# Swapping side chains in an antibody against the RimO TRAM domain

The surface covered by this antibody Fv lay across several β-strands and adjoining loops of the TRAM domain of RimO, the ribosomal protein uS12 methylthiotransferase of Rhodopseudomonas palustris. It combined small residues and an exposed tyrosine with a scattering of acidic and basic side chains.

Target sequence: KRKVGTRQQVIIDEAGPNGAKGRSKADAPQIDGHVYLSSRRPLRVGELVTAKIDRADAYDLHGTVAG

Starting antibody: VH: QVQLVQSGAEVKKPGASVKVSCKAFGYLSKYASIHWVRQAPGQGLEWVGWIRPYRGLTRYAQKFQGRVTMTRDTSISTAYMELSRLRSDDTAVYYCARQEAPWQKYLDSWGQGTMVTVSS VL: DIQMTQSPSSVSASVGDRVTIACQASQYISFLLNWYQQRPGKAPQLLIYKADFLESGVPSRFSGSGSGTDFTLTINSLQPEDFATYYCQQLFDLPATFGGGTKLEIK

Predicted complex (target, then binder):
Amino acid sequence: KRKVGTRQQVIIDEAGPNGAKGRSKADAPQIDGHVYLSSRRPLRVGELVTAKIDRADAYDLHGTVAG
Amino acid sequence: QVQLVQSGAEVKKPGASVKVSCKAFGYLSKYASIHWVRQAPGQGLEWVGWIRPYRGLTRYAQKFQGRVTMTRDTSISTAYMELSRLRSDDTAVYYCARQEAPWQKYLDSWGQGTMVTVSS
Amino acid sequence: DIQMTQSPSSVSASVGDRVTIACQASQYISFLLNWYQQRPGKAPQLLIYKADFLESGVPSRFSGSGSGTDFTLTINSLQPEDFATYYCQQLFDLPATFGGGTKLEIK
């Protein structure tokens, strides 16, 4: 929850047609869980993107790619 | 492609429970969620909740908390919604719909709907 | 909860007309706004996602626009099969919420 509203750098682990699963570059893995990103553009595995974190649930973060 | 096929219509008395099934044919990723949305006769669409079958995670709309349980059987690619303590205003068509992945924020496939009628 | 307000609630139009339907979110939802078409007696079908992306098989006479809180669905040159009810819906946050619907009827 404390990450909601922030912009994070996220490394893409798995990419789909409209977004990706990644992990935050900055934080300890067990604190961050999975980061799921929605995107208007295709993303590539290994790409580093800036994303706005829009919501958190018990296990995961959700965000949108800032471009 | 996925096709969602729901169980048949149900007629119930007030106070009873109903369990609606939603079987997925075709690909359903481990990231997918099944949402349940209902529509009372002549009315709009109302979200009931969702389940992510692989992880078993659920979320329910506040008005259904305590009366709805969503479960799944991944071995047969089937999700279930059970609604208890039925009232006449629970009469509606109940749809299941797929969200393919957490990052795909839309419902791209819908079941045919299950009419649940609650009457004395 | 994020409330979705659709207008108009109904519209009468003729084949060949252009129709515009508005949808407003009570809070910022970025581009995460979807449009569904529901023909009488049928399940809803995804029409537009991410505000302006057409789902596969949707005719190009449908278009969407908007970002943030204000969104529009436009249907150019209405066809007989377009007379249906249209719903906007956000999945930016939970609970997912739908607009009240816009019923498009033959004039």

All structures and binding effects described here were computed, not measured. Residues are numbered sequentially along each chain. HC and LC mark the antibody's heavy and light chains, and residues without either label belong to the target. Each trial began from the parent, the best design so far, and its swaps were carried forward only where stated.

Trial 1. LC F31D + LC F92G replaced two aromatic rings. LC Phe31 had rested against Ser38, Ser39, Arg40 and Thr64, and LC Phe92 against Asp54. The variant was expected to bind far more weakly than the parent. It could not be placed reliably on the target. Lost packing was a plausible cause, though neither swap could be singled out.

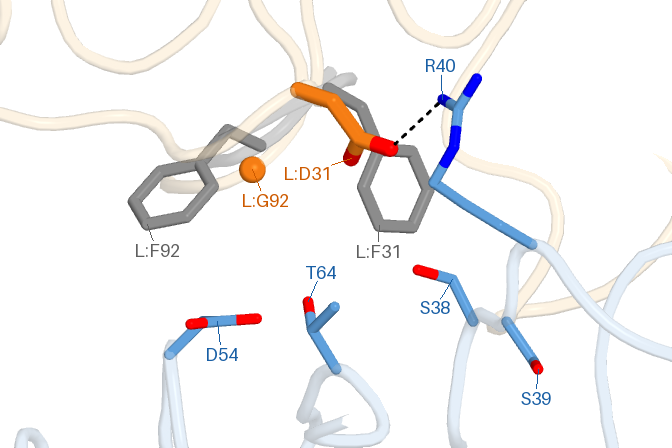
LC F31D + LC F92G near Ser38, Ser39, Arg40, Asp54 and Thr64, with old side chains gray, new ones orange and target residues blue. Throughout, dashed lines are the polar contacts of just the one model drawn; some don't hold up in repeat predictions, and the text doesn't count them.

Trial 2. HC K105P + LC D93T removed two charges. HC Lys105 had hydrogen-bonded to His62 near the likewise positive target Arg55, with which LC Asp93 formed a salt bridge. The model suggested that the pair hindered recognition. The proline lay against Ser38, and the threonine only grazed target Arg55. Either the lost polar contacts or proline's restricted backbone could have been responsible.

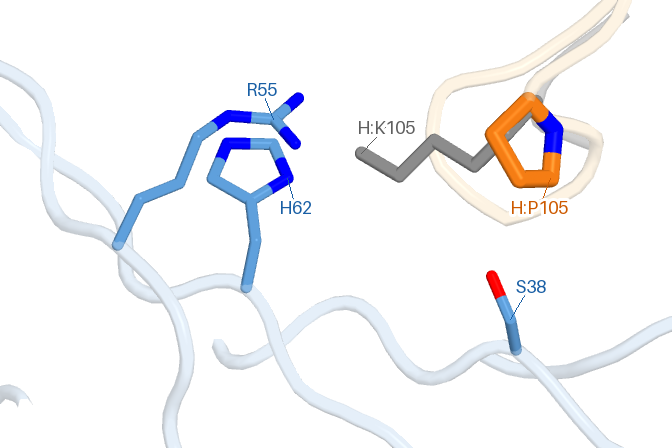
HC K105P with target Ser38, Arg55 and His62.

Trial 3. HC Y106F + LC D93T combined the same threonine swap with removal of the hydroxyl from HC Tyr106, a hydrogen-bond partner of Asn18. When the pair was modeled, the complex was stabilized, and this variant became the parent. The phenylalanine packed against Asn18, while the threonine again hardly reached target Arg55. The salt bridge was apparently dispensable here, although the gain could have come from either swap.

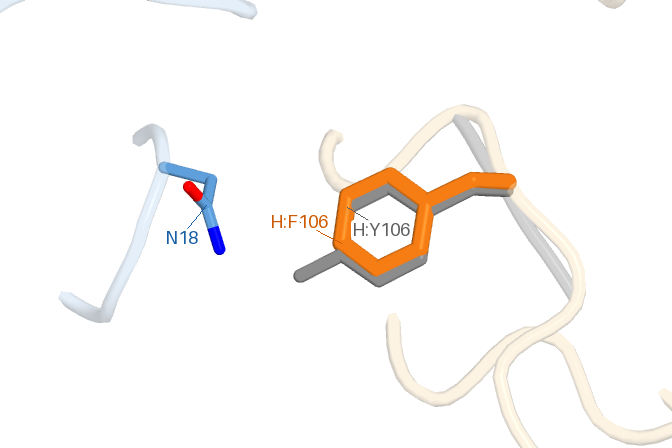
HC Y106F beside target Asn18.

Trial 4. HC Y31D + HC K105P altered the tyrosine that hydrogen-bonded to Glu14 and Lys21, along with the lysine at His62. One would expect this variant to bind about as tightly as the parent. HC Asp31 formed a salt bridge with Lys21 but sat near the negative Glu14, and the proline met Ser38. Favorable and unfavorable changes may have canceled.

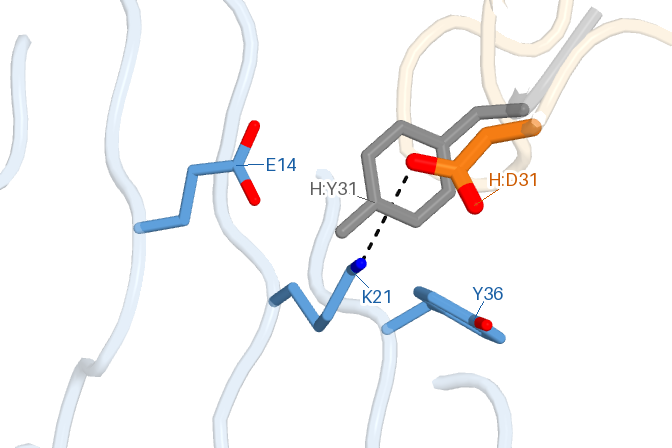
HC Y31D with target Glu14, Lys21 and Tyr36.

Trial 5. HC K105P + LC S30N replaced the lysine bonded to His62 and a serine that just brushed Thr64. The model pointed to poorer recognition. LC Asn30 gained a hydrogen bond to Thr64 and the proline packed against Ser38, but LC Leu32 lost its packing on Ser38, as did HC Trp103 on Lys21. The new bond seemingly could not offset those disturbances.

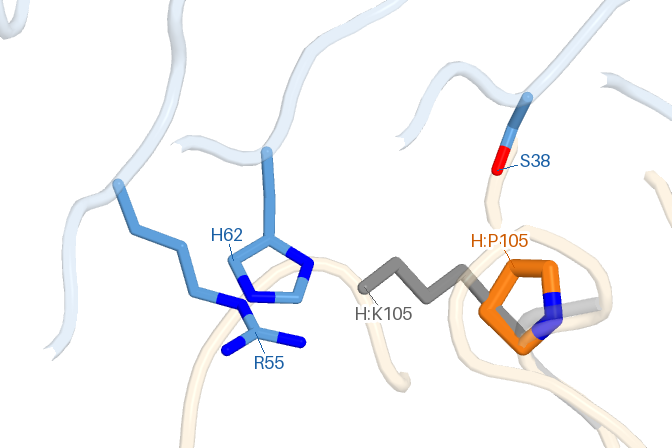
HC K105P near target Ser38, Arg55 and His62.

Trial 6. HC K105P + LC S30D changed the same neighbors of His62 and Thr64, this time introducing an acid. The modeled complex was destabilized. LC Asp30 packed against Thr64 and hydrogen-bonded to it, yet the salt bridge from LC Asp52 to Arg40 disappeared. The proline again took over from LC Leu32 at Ser38, making it a recurring suspect, though it had not been tested alone.

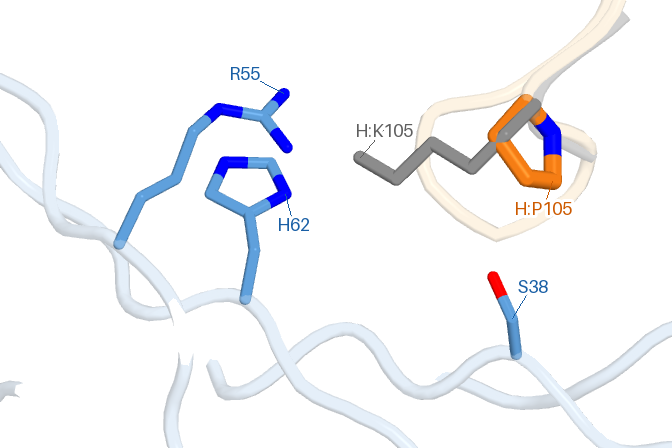
HC K105P alongside target Ser38, Arg55 and His62.

Trial 7. LC K50L + LC L94W introduced two hydrophobic side chains. LC Lys50 had hydrogen-bonded to Asn18 and the Ser39 backbone, and LC Leu94 had leaned on target Arg55. The variant was expected to bind about as well as the parent. LC Leu50 packed against Asn18 and kept the position's backbone bond to Arg40, while the tryptophan lay on target Arg55. New packing may have roughly repaid the lost hydrogen bonds.

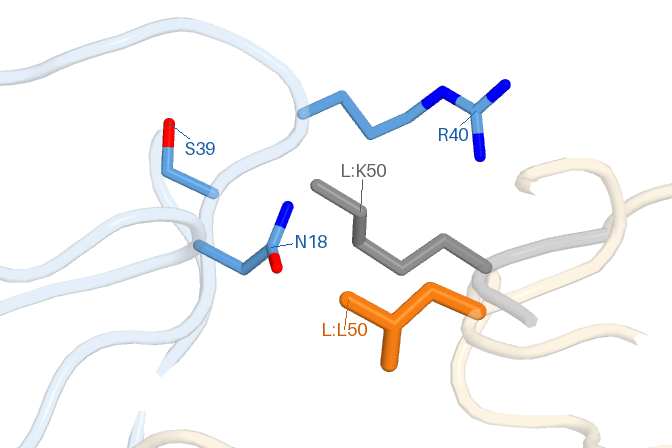
LC K50L with target Asn18, Ser39 and Arg40.

Trial 8. HC K30E + HC Y54K changed two residues that had no lasting contact with the target. The model suggested that recognition was essentially unchanged. Neither replacement engaged the target, which probably explained the result. Elsewhere, the salt bridge from HC Arg55 to Asp60 was lost without evident cost.

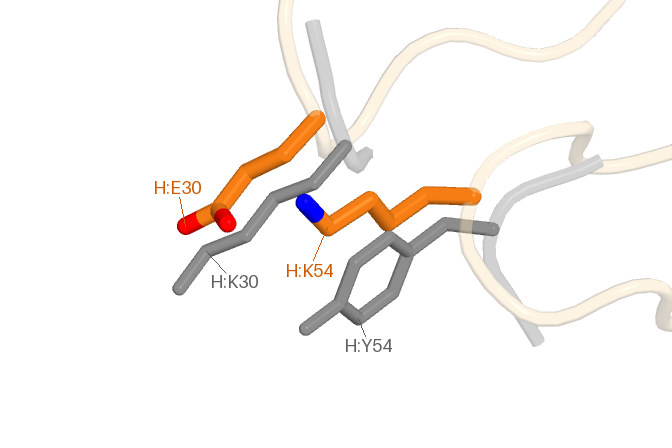
HC K30E + HC Y54K, with no target residue close enough to draw.

Trial 9. LC F92R put a positive side chain in place of the ring resting on Asp54. When it was modeled, the complex was about as stable as before. The arginine kept that packing and added a salt bridge to Asp54, but it also approached target Lys52. Repulsion may have offset attraction, a common difficulty where opposite charges sit close together on a target.

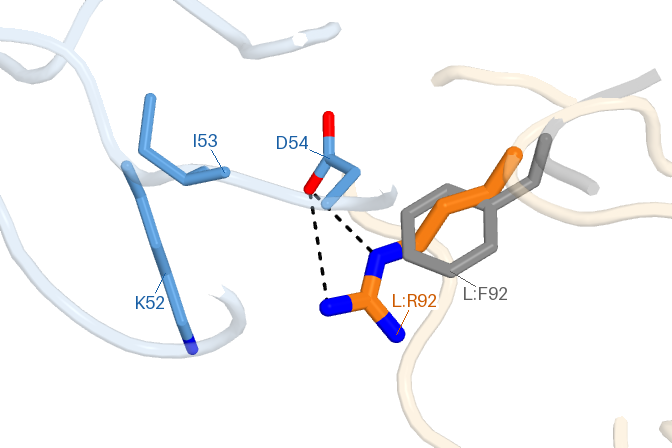
LC F92R with target Lys52, Ile53 and Asp54.

Trial 10. LC F53W enlarged a ring that had packed against Arg40. One would expect this variant to bind more weakly than the parent. The tryptophan found no stable contact, and the salt bridge from LC Asp52 to Arg40 was among the interactions lost. The bulkier indole probably fitted poorly, loosening the loop's hold on that arginine.

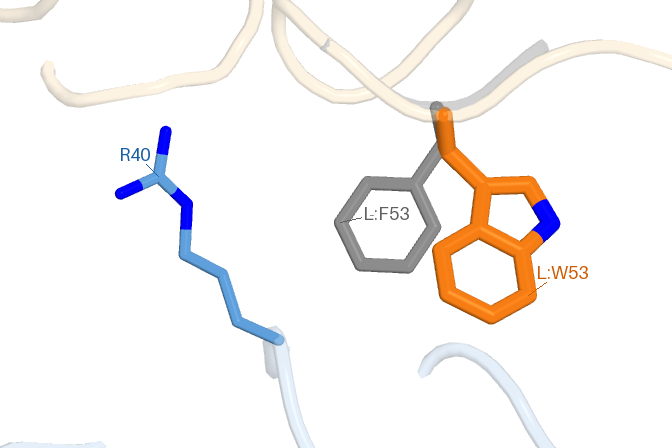
LC F53W beside target Arg40.

Trial 11. HC R59V + HC K105N removed two positive charges near target Arg55, including the lysine bonded to His62. The model indicated no real effect on recognition. The valine made no consistent contact, and the asparagine hydrogen-bonded to Ser38. Reduced repulsion may have balanced the lost contacts. Since the His62 bond could be given up here, its loss alone seemed unlikely to explain the earlier proline results.

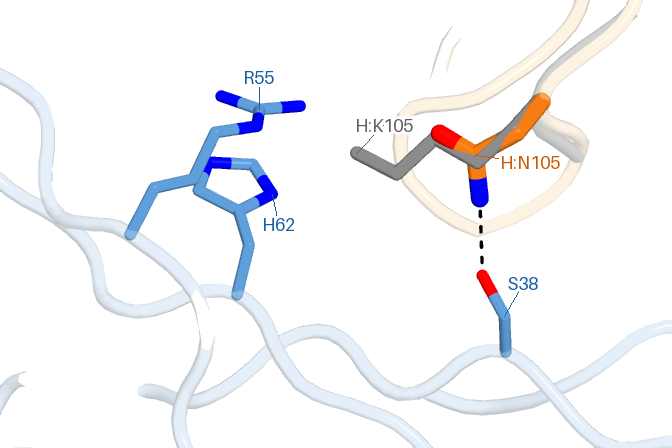
HC K105N with target Ser38, Arg55 and His62.

Trial 12. HC Y54K + LC E55Q altered two residues lacking any regular partner on the target. The modeled complex was essentially unaffected. Neither new side chain found a partner, so the shift in charge was probably too remote to matter. HC Arg55 again let go of Asp60 with no apparent penalty.

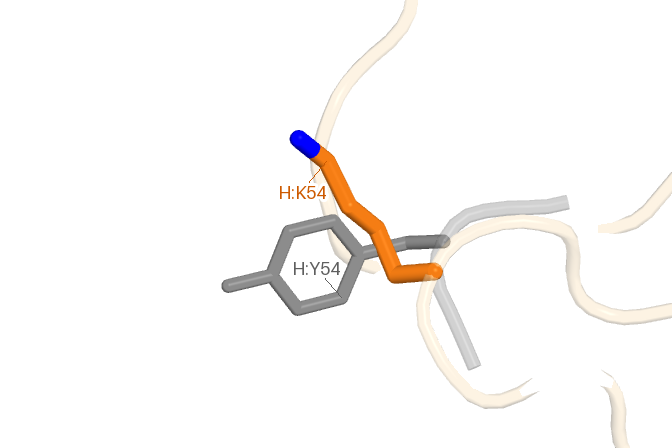
HC Y54K, with no target residue near enough to show.

Trial 13. LC L32N replaced a leucine packed against Ser38 and Thr64 with a polar residue of similar size. The variant was expected to bind far more weakly than the parent. No dependable bound arrangement emerged, so there were no new contacts to inspect. The site probably needed a nonpolar side chain, because burying an amide is costly unless hydrogen bonds replace those it made with water.

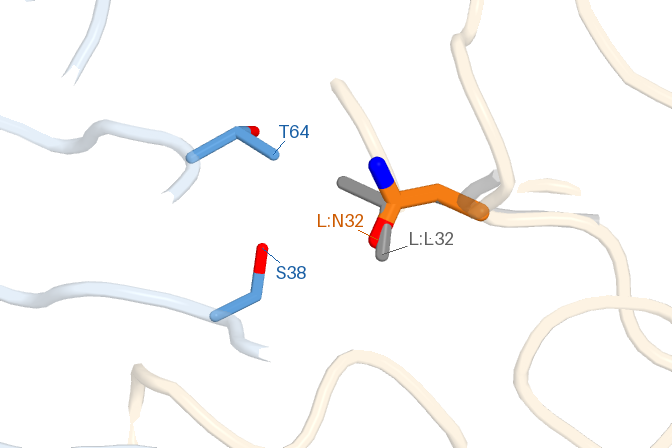
LC L32N with target Ser38 and Thr64.

Trial 14. LC K50H exchanged the lysine that bonded to Asn18, to the Ser39 backbone and, through its own backbone, to Arg40. The model suggested enhanced recognition, and the swap joined the parent. Histidine kept only the Arg40 bond, while HC Gln104 gained one to the Pro17 backbone. A compact, largely neutral ring may have let the neighboring loops settle, though the contacts did not fully explain the gain. Leucine had also removed the charge in trial 7, alongside another swap, without a net benefit.

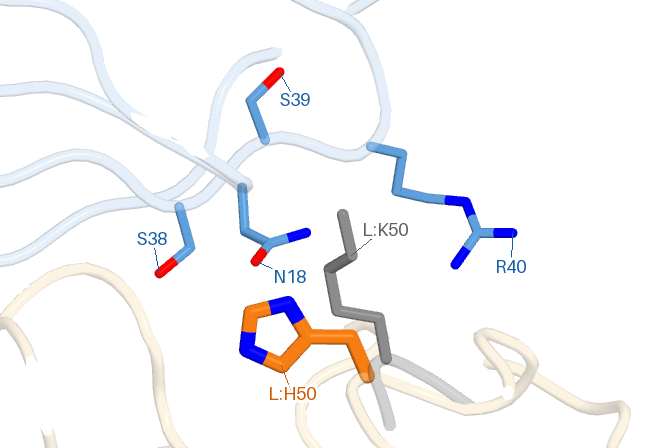
LC K50H with target Asn18, Ser38, Ser39 and Arg40.

Trial 15. LC F53Y + LC L94P changed the ring on Arg40 and a leucine that by now only skimmed target Arg55. When the pair was modeled, the complex was slightly stabilized, and both swaps were kept. The tyrosine hydrogen-bonded to the Arg40 backbone, and the proline packed against target Arg55. Either could have helped. Unlike tryptophan, tyrosine offered a polar group with little extra bulk.

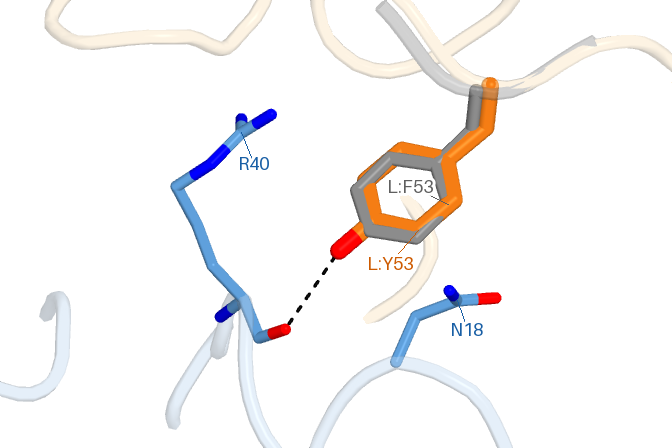
LC F53Y with target Asn18 and Arg40.

Trial 16. HC Y31H + HC R55I replaced the tyrosine spanning Glu14 and Lys21 and the arginine paired with Asp60. One would expect binding about as tight as the parent's. The histidine held only Glu14, and the isoleucine had no lasting partner. A new salt bridge between HC Arg59 and Asp57 may have helped make up the difference.

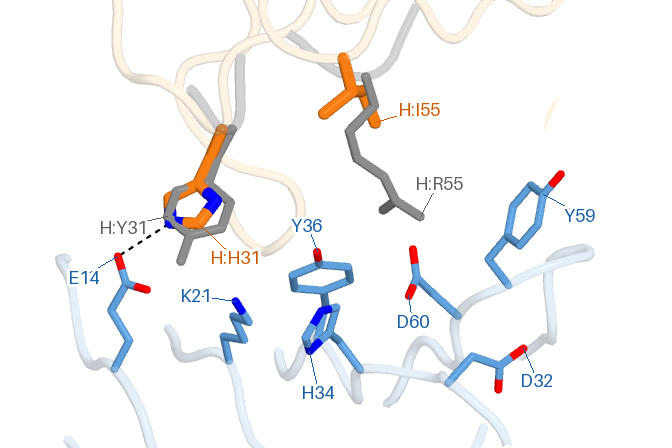
HC Y31H + HC R55I amid target residues including Glu14, Lys21 and Asp60.

Trial 17. HC K105P + LC T93D removed the lysine at His62 and restored aspartate where threonine had scarcely reached target Arg55. According to the model, this hindered recognition. The aspartate packed against target Arg55 without recovering its salt bridge, and the proline made only glancing contact with Ser38. An unpaired charge, a constrained loop or both may have been at fault.

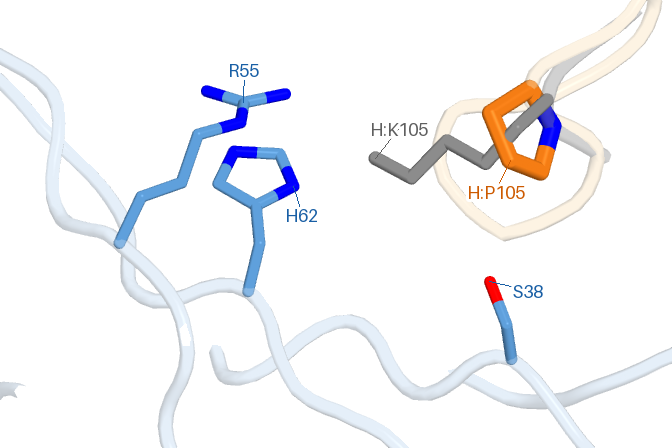
HC K105P shown with target Ser38, Arg55 and His62.

Trial 18. HC W103Y + LC F31Q changed two aromatic residues. HC Trp103 had covered Gly19, Ala20, Lys21 and Tyr36 and bonded to the Pro17 backbone, while LC Phe31 had covered Ser38 through Arg40, plus Thr64. The modeled complex was strongly destabilized. The tyrosine retained much of the packing and a backbone bond to Ser38 but lost the Pro17 bond, and the glutamine engaged only Arg40. Reduced aromatic coverage was the likely cause, with each swap's share unknown.

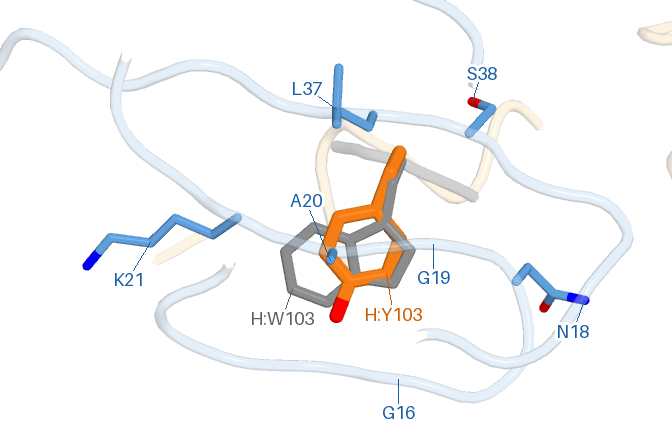
HC W103Y with target Gly16, Asn18, Gly19, Ala20, Lys21, Leu37 and Ser38.

Trial 19. HC Y31H + LC D52Y replaced the tyrosine on Glu14 and Lys21 and the aspartate that formed a salt bridge with Arg40. The variant was expected to bind more weakly than the parent. The histidine again held only Glu14. LC Tyr52 packed against Arg40 and hydrogen-bonded to it, but LC His50 lost its backbone bond there. Because HC Y31H had been tolerated in trial 16, the disrupted hold on Arg40 seemed the likelier cause.

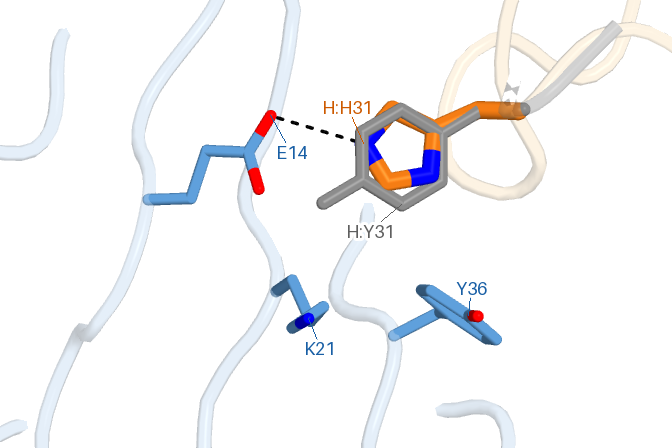
HC Y31H with target Glu14, Lys21 and Tyr36.

The best design overall came from trial 15 and carried HC Y106F + LC K50H + LC F53Y + LC D93T + LC L94P. It was predicted to bind far better than the starting antibody, with moderate confidence in the modeled interface.

Final antibody: VH: QVQLVQSGAEVKKPGASVKVSCKAFGYLSKYASIHWVRQAPGQGLEWVGWIRPYRGLTRYAQKFQGRVTMTRDTSISTAYMELSRLRSDDTAVYYCARQEAPWQKFLDSWGQGTMVTVSS VL: DIQMTQSPSSVSASVGDRVTIACQASQYISFLLNWYQQRPGKAPQLLIYHADYLESGVPSRFSGSGSGTDFTLTINSLQPEDFATYYCQQLFTPPATFGGGTKLEIK

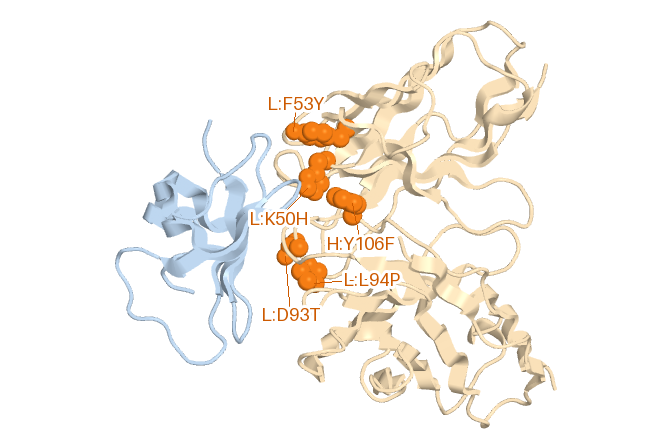
The whole final complex, with the target pale blue, the antibody pale orange and side chains that differ from the start as orange spheres.

For this target, the predictions favored an interface built on aromatic and nonpolar packing: tryptophan at HC 103 over Gly19, Ala20 and Tyr36, phenylalanine at LC 31 across Ser38 to Arg40 and Thr64, and leucine at LC 32 beside it. Only the leucine was tested alone. Around Arg40, they favored histidine at LC 50, an acid at LC 52 and a single aromatic ring at LC 53. Phenylalanine at HC 106, threonine at LC 93 and proline at LC 94 were each favored as part of a pair.

Rearranging charges near Glu14, Asp54 or Asp60, or away from the interface, brought little predicted benefit. The predictions argued against asparagine at LC 32 and tryptophan at LC 53. Less directly, through paired swaps, they also argued against a polar residue at LC 31, proline at HC 105 and giving up the salt bridge to Arg40.